Designing a minibinder against the flavin reductase RutF

The chemical problem at this site is that greasy side chains and acidic ones lie close together, and a binder has to accommodate both. The target, the flavin reductase RutF from Nocardiopsis, presents a helix and neighbouring strands with hydrophobic surface, bordered by loops carrying carboxylates. All structures and binding effects described here come from computation rather than experiment.

Target sequence: MSPSPTSPAAADAPALDPGRARDAFALVPSAVTVVTARGADGPAGCTASAVIPVSLRPPSLLVSLGEDSSTLSVLLAAGSFAVNVLTWEDRGLAHRFATGSAADRFAGLEVREVGGVPALPRCAALLVCEIREHRPCLDHVLVVGSVVRAEGGTAPATVLRERAHHPVPRRDDPV

The 67-residue starting binder: SIVLKLKSKKKTKPIQIHVNIDVKGKKVEVKTSNKKQKVHFFVKSSGKLAVVLSFKGKIKITVKLSN

Predicted structure:
Amino acid sequence: MSPSPTSPAAADAPALDPGRARDAFALVPSAVTVVTARGADGPAGCTASAVIPVSLRPPSLLVSLGEDSSTLSVLLAAGSFAVNVLTWEDRGLAHRFATGSAADRFAGLEVREVGGVPALPRCAALLVCEIREHRPCLDHVLVVGSVVRAEGGTAPATVLRERAHHPVPRRDDPV
Amino acid sequence: SIVLKLKSKKKTKPIQIHVNIDVKGKKVEVKTSNKKQKVHFFVKSSGKLAVVLSFKGKIKITVKLSN
Repeated sequence: MSPSPTSPAAADAPALDPGRARDAFALVPSAVTVVTARGADGPAGCTASAVIPVSLRPPSLLVSLGEDSSTLSVLLAAGSFAVNVLTWEDRGLAHRFATGSAADRFAGLEVREVGGVPALPRCAALLVCEIREHRPCLDHVLVVGSVVRAEGGTAPATVLRERAHHPVPRRDDPV
Repeated sequence: SIVLKLKSKKKTKPIQIHVNIDVKGKKVEVKTSNKKQKVHFFVKSSGKLAVVLSFKGKIKITVKLSN
């Protein structure tokens, strides 16, 4: 069998097709969250799946928000924000906070104040953060926050995979 | 340096002011005429500078580039 004629891998090999990349990204399970912040005219918030714990020294996390997000502008001005991990029961809020107008997003919700930051009434987990830094990254802004308060819920959480929501069962209580 | 002069009769919500300058590869300093005014900024993917603030009345924003 003669060696196949191979083009050397180009020094600038093309990036993976965006559609194929999107499908591959969808296989990575991610949290379903709403990022919230205190705006002058009321709370702001948007759905976010790009949330990553970073360090415990100090406790910190990172969120990635689109560079044109109005929630990003509010979050930066406020200097603090909360990550609200959605419960399975409240998974419908993910769509509402991704597509609804600012007024519609919070309509009918009894927003809590936790550490001076608005929070959803129920969360699988709530992480209240003070911003440490932000930096542009492509068409997004990475925001790093120190976690100054945390609350855990007992309800199952929501996970995103393959563009669908899945429940994450509660850990069994120790016997 | 670039100077922007803005005016608003009422306090704005936090908004992005887009400064049409190429800041790629340079250090950016942003100051306002009100030294107590908190301001944040970042470089958009377009190469434009976004300055985030909420203000009332007249404000002057000064952008300095250095390298």

Initially, the binder's fourth strand supplies His40, Phe41, Phe42 and Lys44, followed by Ser45 in a loop. These face the target around Glu67, Leu76 and His134, while binder Pro14, Gln16 and Val52 meet target Ser73. Each variant is built on and compared with the best design so far, which I call the working design.

The first mutation is P14A, and computed binding goes up. The loop proline lay against target Ser73, Val74 and Ala77. Alanine keeps Ser73 and Val74, and binder Val52 now reaches target Leu76. A smaller, less constrained residue may let the binder settle better against the helix. Ala14 joins the working design.

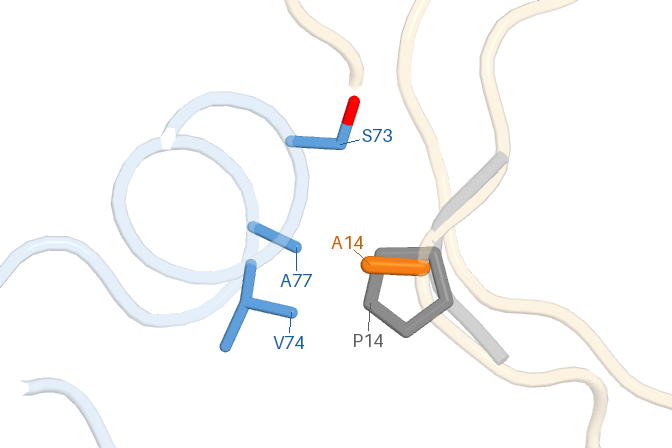
P14A beside target Ser73, Val74 and Ala77, with the old side chain gray, the new one orange and target residues blue. Each close-up shows one of several predicted models, with close polar atoms joined by dashes; the text goes by what most predictions agree on, which may be fewer bonds.

V52T comes out behind in the prediction. Threonine touches target Ser73 and Leu76 just as valine did, but replacing a methyl with a hydroxyl probably suits the leucine less well. Despite new packing elsewhere, binder Ala14 loses Ser73 and Gln16 loses its hydrogen bond to the target's Glu67 backbone. Val52 stays.

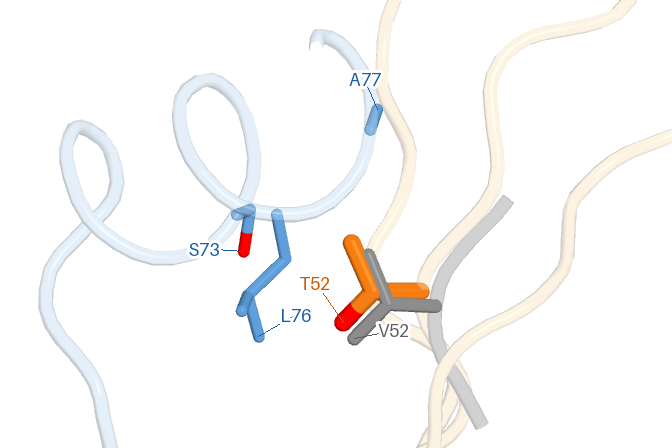
V52T with target Ser73, Leu76 and Ala77.

With T12I, Q16S and K44N together, predicted binding is sharply reduced, and the binder cannot be placed reliably. Thr12 only grazed the target, but Gln16 hydrogen-bonded to Ser73 and the Glu67 backbone, and Lys44 formed a salt bridge with Asp68. Shorter side chains may not span those gaps, though no single mutation can be blamed.

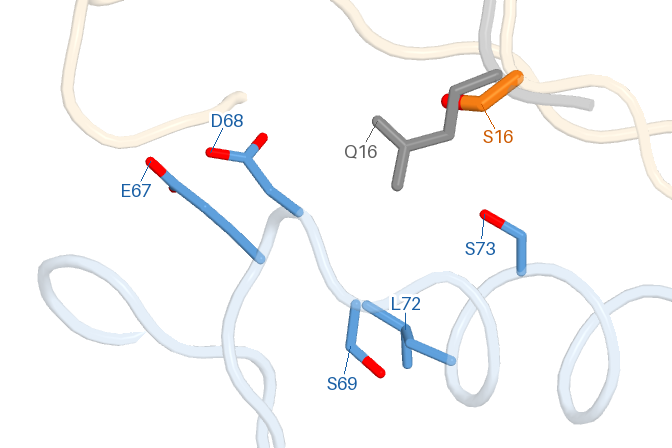
Q16S with target Glu67, Asp68, Ser69, Leu72 and Ser73.

K44L leaves predicted binding essentially unchanged. Leucine gives up the salt bridge to target Asp68 but still lies against Glu67. That suggests the charge pair contributes little overall, as is common where water competes for both partners. The working design keeps lysine.

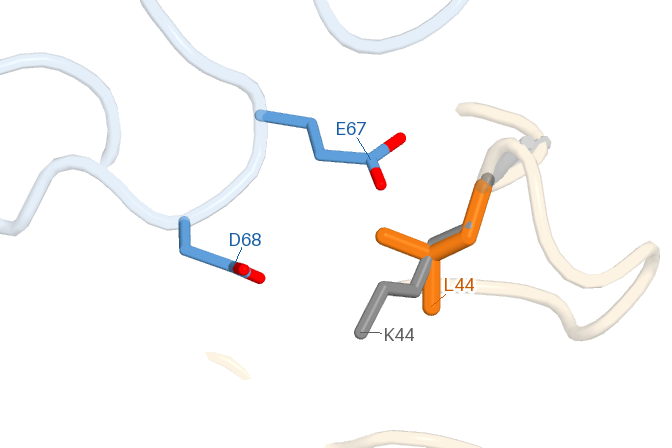
K44L next to target Glu67 and Asp68.

The variant combining H40I, F41V and F42D is far less likely to bind, by the model, and has no convincing placement. Binder His40 hydrogen-bonded to the target's Leu76 backbone, Phe41 made a backbone hydrogen bond to His134, and Phe42 rested on Glu67, Leu72, Leu76 and Val141. A carboxylate among hydrophobic residues and beside a glutamate is the likeliest problem, but it is not tested alone.

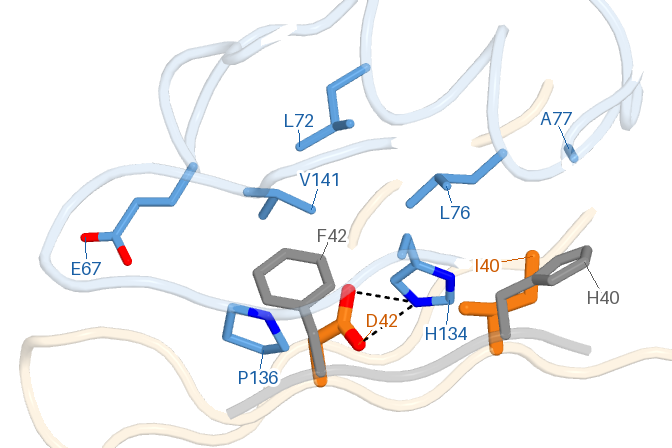
F42D and H40I with target Glu67, Leu72, Leu76, Ala77, His134, Pro136 and Val141.

Next come H18K, H40V and F42H, and computed binding goes down. Lys18 loses the old histidine's marginal contact with target Asp68, and Val40 keeps only the packing on Leu76. His42 gains a hydrogen bond to the Glu67 backbone and still touches Val141, but leaves both leucines. The smaller, more polar ring may cover this patch too poorly.

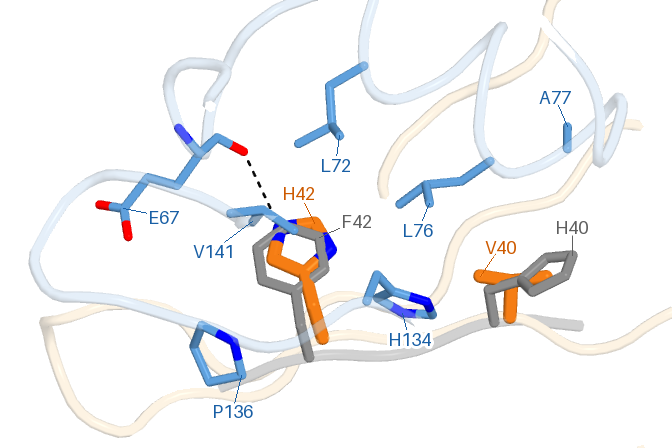
F42H and H40V near target Glu67, Leu72, Leu76, His134 and Val141.

Pairing H40A with F42Y gives a design predicted to bind more tightly. Binder Ala40 loses the histidine's hydrogen bond but still touches target Leu76. Tyr42 covers Leu72, Leu76, His134, Pro136 and Val141 and hydrogen-bonds to the Glu67 backbone, while binder Lys38 picks up Ala78. Tyrosine seems to offer both a broad ring and a polar tip, and alanine may make room for it. Both mutations are carried forward.

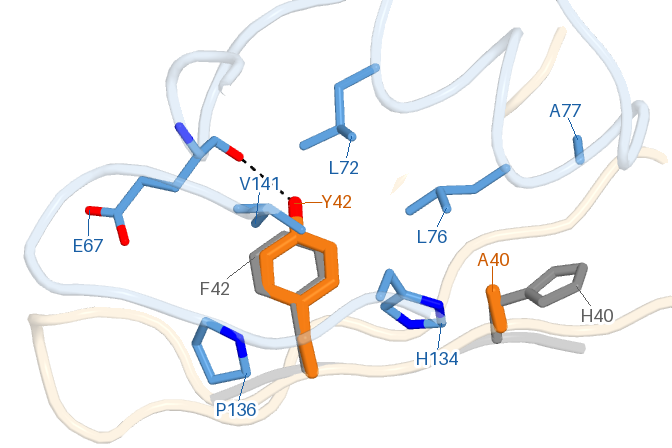
F42Y and H40A among target Glu67, Leu72, Leu76, His134, Pro136 and Val141.

K13H, A40D and S54N together fall far behind in the prediction, with no dependable pose. Binder Lys13 had touched target Asp41, and Ser54 was peripheral. Aspartate at binder position 40 would put a charge against target Leu76, a plausible cost that cannot be separated from the other changes.

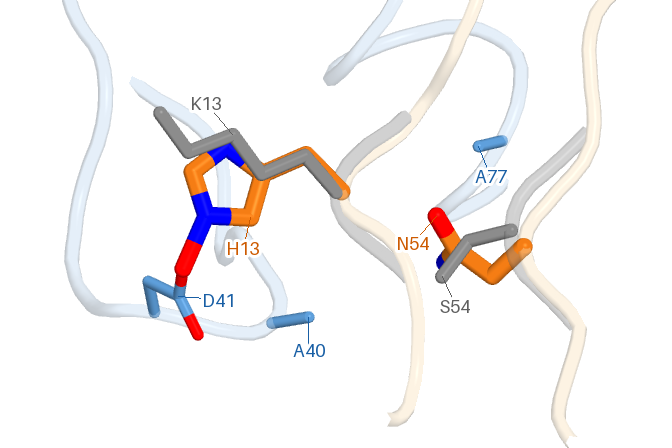
K13H and S54N near target Ala40, Asp41 and Ala77.

With Q16R, V43S and K44L, predicted binding is improved. Arg16 keeps the glutamine's hydrogen bond to target Ser73 and also packs against Asp68, forming a salt bridge and a hydrogen bond to its backbone. Leu44 gives up its own position's bridge to Asp68, Ser43 remains marginal, and Ser45 packs on Asp139 as Lys38 leaves Ala78. Since K44L alone made little difference earlier, the long, charged arginine is the likeliest contributor, though it is not isolated. All three enter the working design.

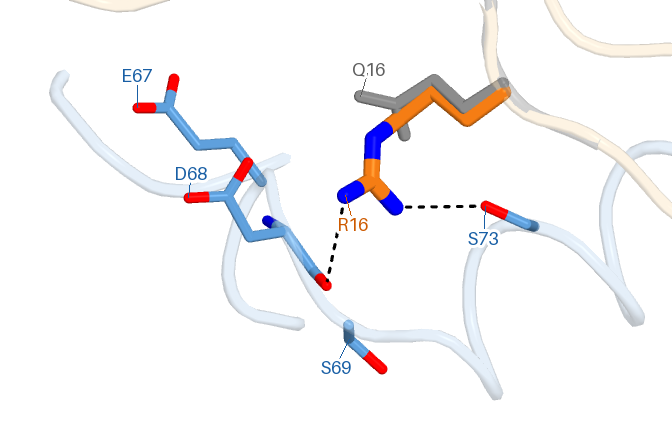
Q16R with target Glu67, Asp68, Ser69 and Ser73.

The reversion A40H is predicted to bind more weakly. Histidine restores the hydrogen bond to the target's Leu76 backbone and retains the packing, so the contacts alone do not explain the loss. Perhaps its ring crowds binder Tyr42 on the same face of the strand. In this background alanine is preferred, and it stays.

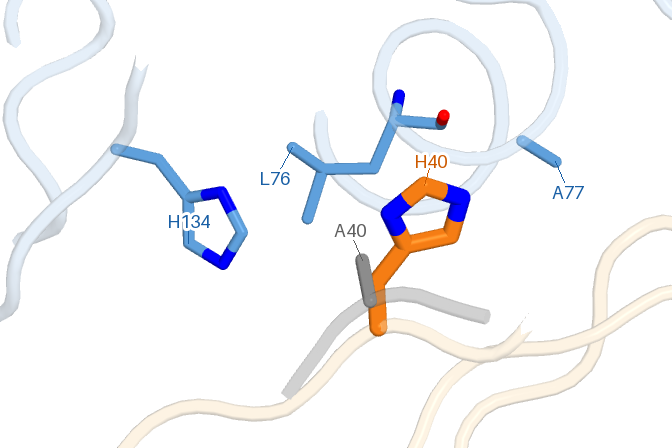
A40H beside target Leu76, Ala77 and His134.

For K13H plus K38M, computed binding drops steeply. Both binder lysines only brushed the target, Lys13 at Ala40 and Asp41, and Lys38 at Ala77 and Ala78. His13 now packs on target Ala40, and Met38 makes no lasting contact. Such small shifts hardly account for the drop, although losing positive charge near an acidic site could matter.

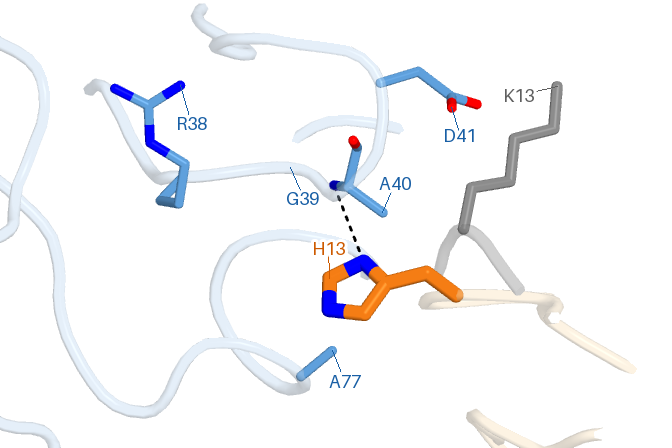
K13H with target Arg38, Gly39, Ala40, Asp41 and Ala77.

I21V makes no appreciable difference to predicted binding. Neither side chain at this loop position stays in touch with the target, and the working design retains isoleucine.

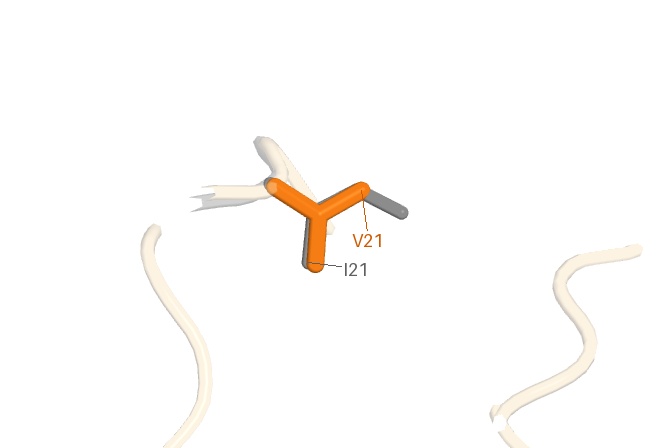
I21V, with no target residue close enough to be drawn.

A14N, H18K and Y42V together make the binder much less likely to bind, by the model, and its position becomes uncertain. Ala14 had fitted against target Ser73 and Val74, while His18 only skimmed Asp68. Valine can reproduce neither the reach of Tyr42 nor its side-chain hydrogen bonding, which is my main suspect, though the bulkier Asn14 could also contribute.

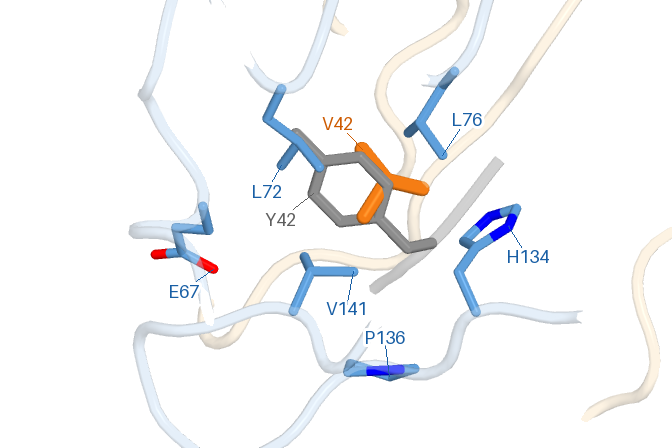
Y42V with target Glu67, Leu72, Leu76, His134, Pro136 and Val141.

Predicted binding holds about level with K13D and T32A. Unlike the loosely placed lysine, Asp13 packs on target Gly39 and Ala40 and hydrogen-bonds to the backbone of Ala40 and Asp41. It also sits near the like charge of Asp41, which may cancel the benefit. Binder position 32 stays clear of the target. Neither mutation is kept, but the result argues against position 13 needing a positive charge.

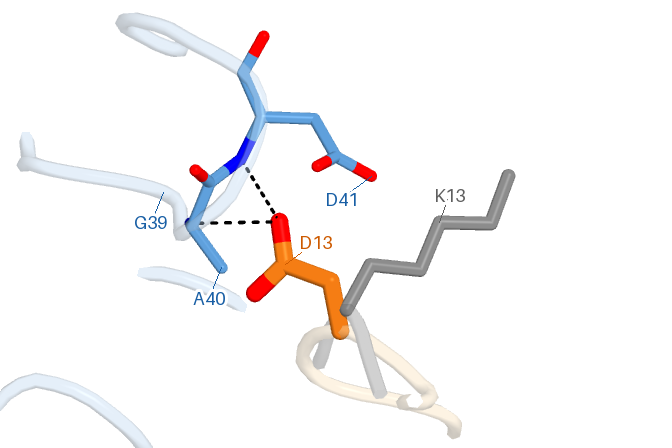
K13D against target Gly39, Ala40 and Asp41.

K11F with A40H comes out far behind in the prediction. Binder His40 again hydrogen-bonds to the target's Leu76 backbone, and Arg16 gains the Ser69 backbone, but Ala14 loses Ser73. The loss exceeds that of A40H alone, suggesting an added cost from Phe11. Position 11 has no stable target contact with either side chain, so that cost is unexplained.

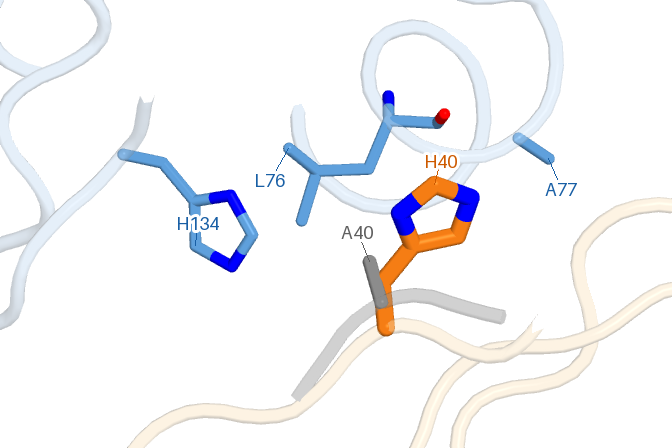
A40H with target Leu76, Ala77 and His134.

When K38F, F41Q and L44R are combined, predicted binding is greatly reduced and no trustworthy pose emerges. Lys38 was at the fringe, Leu44 lay on target Glu67, and Phe41 bonded to His134 through its backbone. Glutamine could in principle keep that bond, so the contacts offer no clear cause, though the phenylalanine may help support the strand.

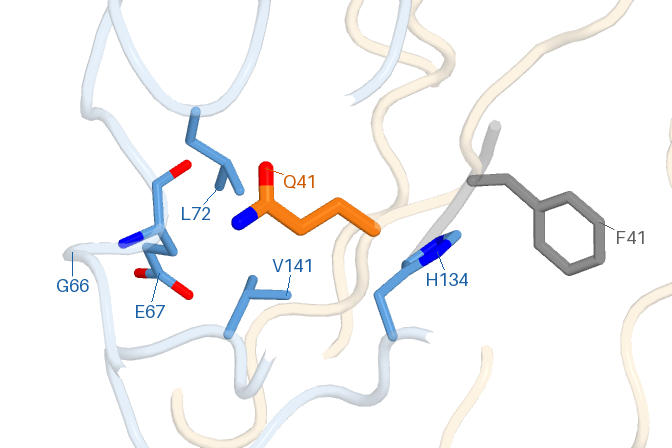
F41Q, laid onto the earlier design's pose, with target Gly66, Glu67, Leu72, His134 and Val141.

With V3I, computed binding stays about where it was. This position in the binder's first strand makes no persistent target contact before or after, and valine remains.

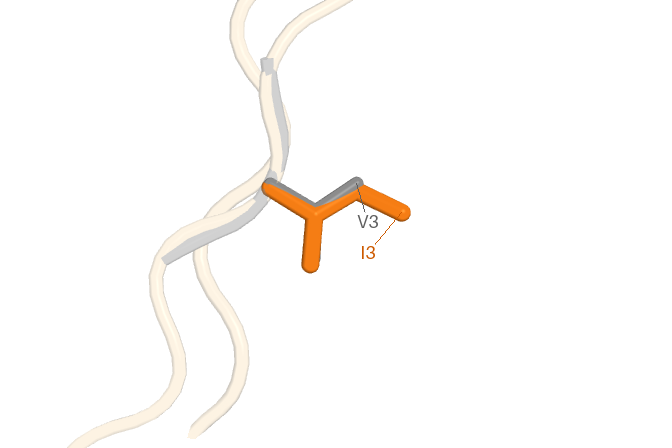
V3I, which has no target residue near enough to show.

The variant with S43D and L53K is predicted to bind far more weakly and lacks a credible pose. Ser43 was just within reach of target Glu67 and Pro136, and Leu53 of Ala77. Aspartate might be repelled by Glu67, or lysine might disturb the binder's own packing, but both explanations are guesses.

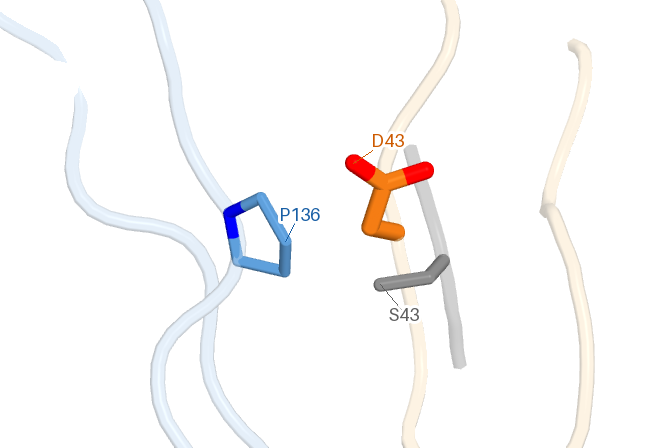
S43D, laid onto the earlier design's pose, near target Pro136.

The best design overall carries P14A, Q16R, H40A, F42Y, V43S and K44L. It comes out far ahead of the starting binder in the prediction, with a confidently modelled interface.

Final sequence: SIVLKLKSKKKTKAIRIHVNIDVKGKKVEVKTSNKKQKVAFYSLSSGKLAVVLSFKGKIKITVKLSN

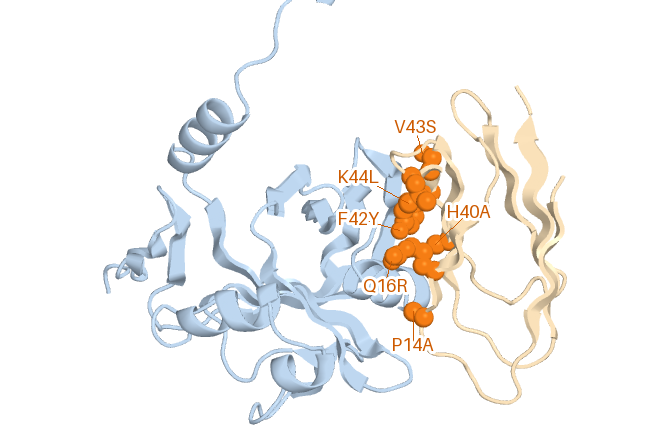
The whole final complex, with the target pale blue, the binder pale orange and side chains that differ from the start as orange spheres.

For this target, the predictions favor a large aromatic at binder position 42, with tyrosine covering target Leu72, Leu76, His134 and Val141 while bonding to the Glu67 backbone. They favor small alanines at binder positions 14 and 40 against the helix, and valine over threonine at 52. On the acidic side, the preferred arrangement has binder Arg16 linking Asp68 and Ser73, and Ser45 hydrogen-bonding to Glu67. Position 44 can pack on Glu67 as either leucine or lysine, and Phe41 supplies the backbone link to His134.

The predictions argue against histidine at binder position 40 alongside Tyr42. Smaller residues at 42 and aspartate at 40, 42 or 43 also look best avoided, though that evidence comes only from combined mutations. An extra hydrogen bond does not guarantee better predicted binding here, and residues at the edge of the interface cannot be assumed safe to change.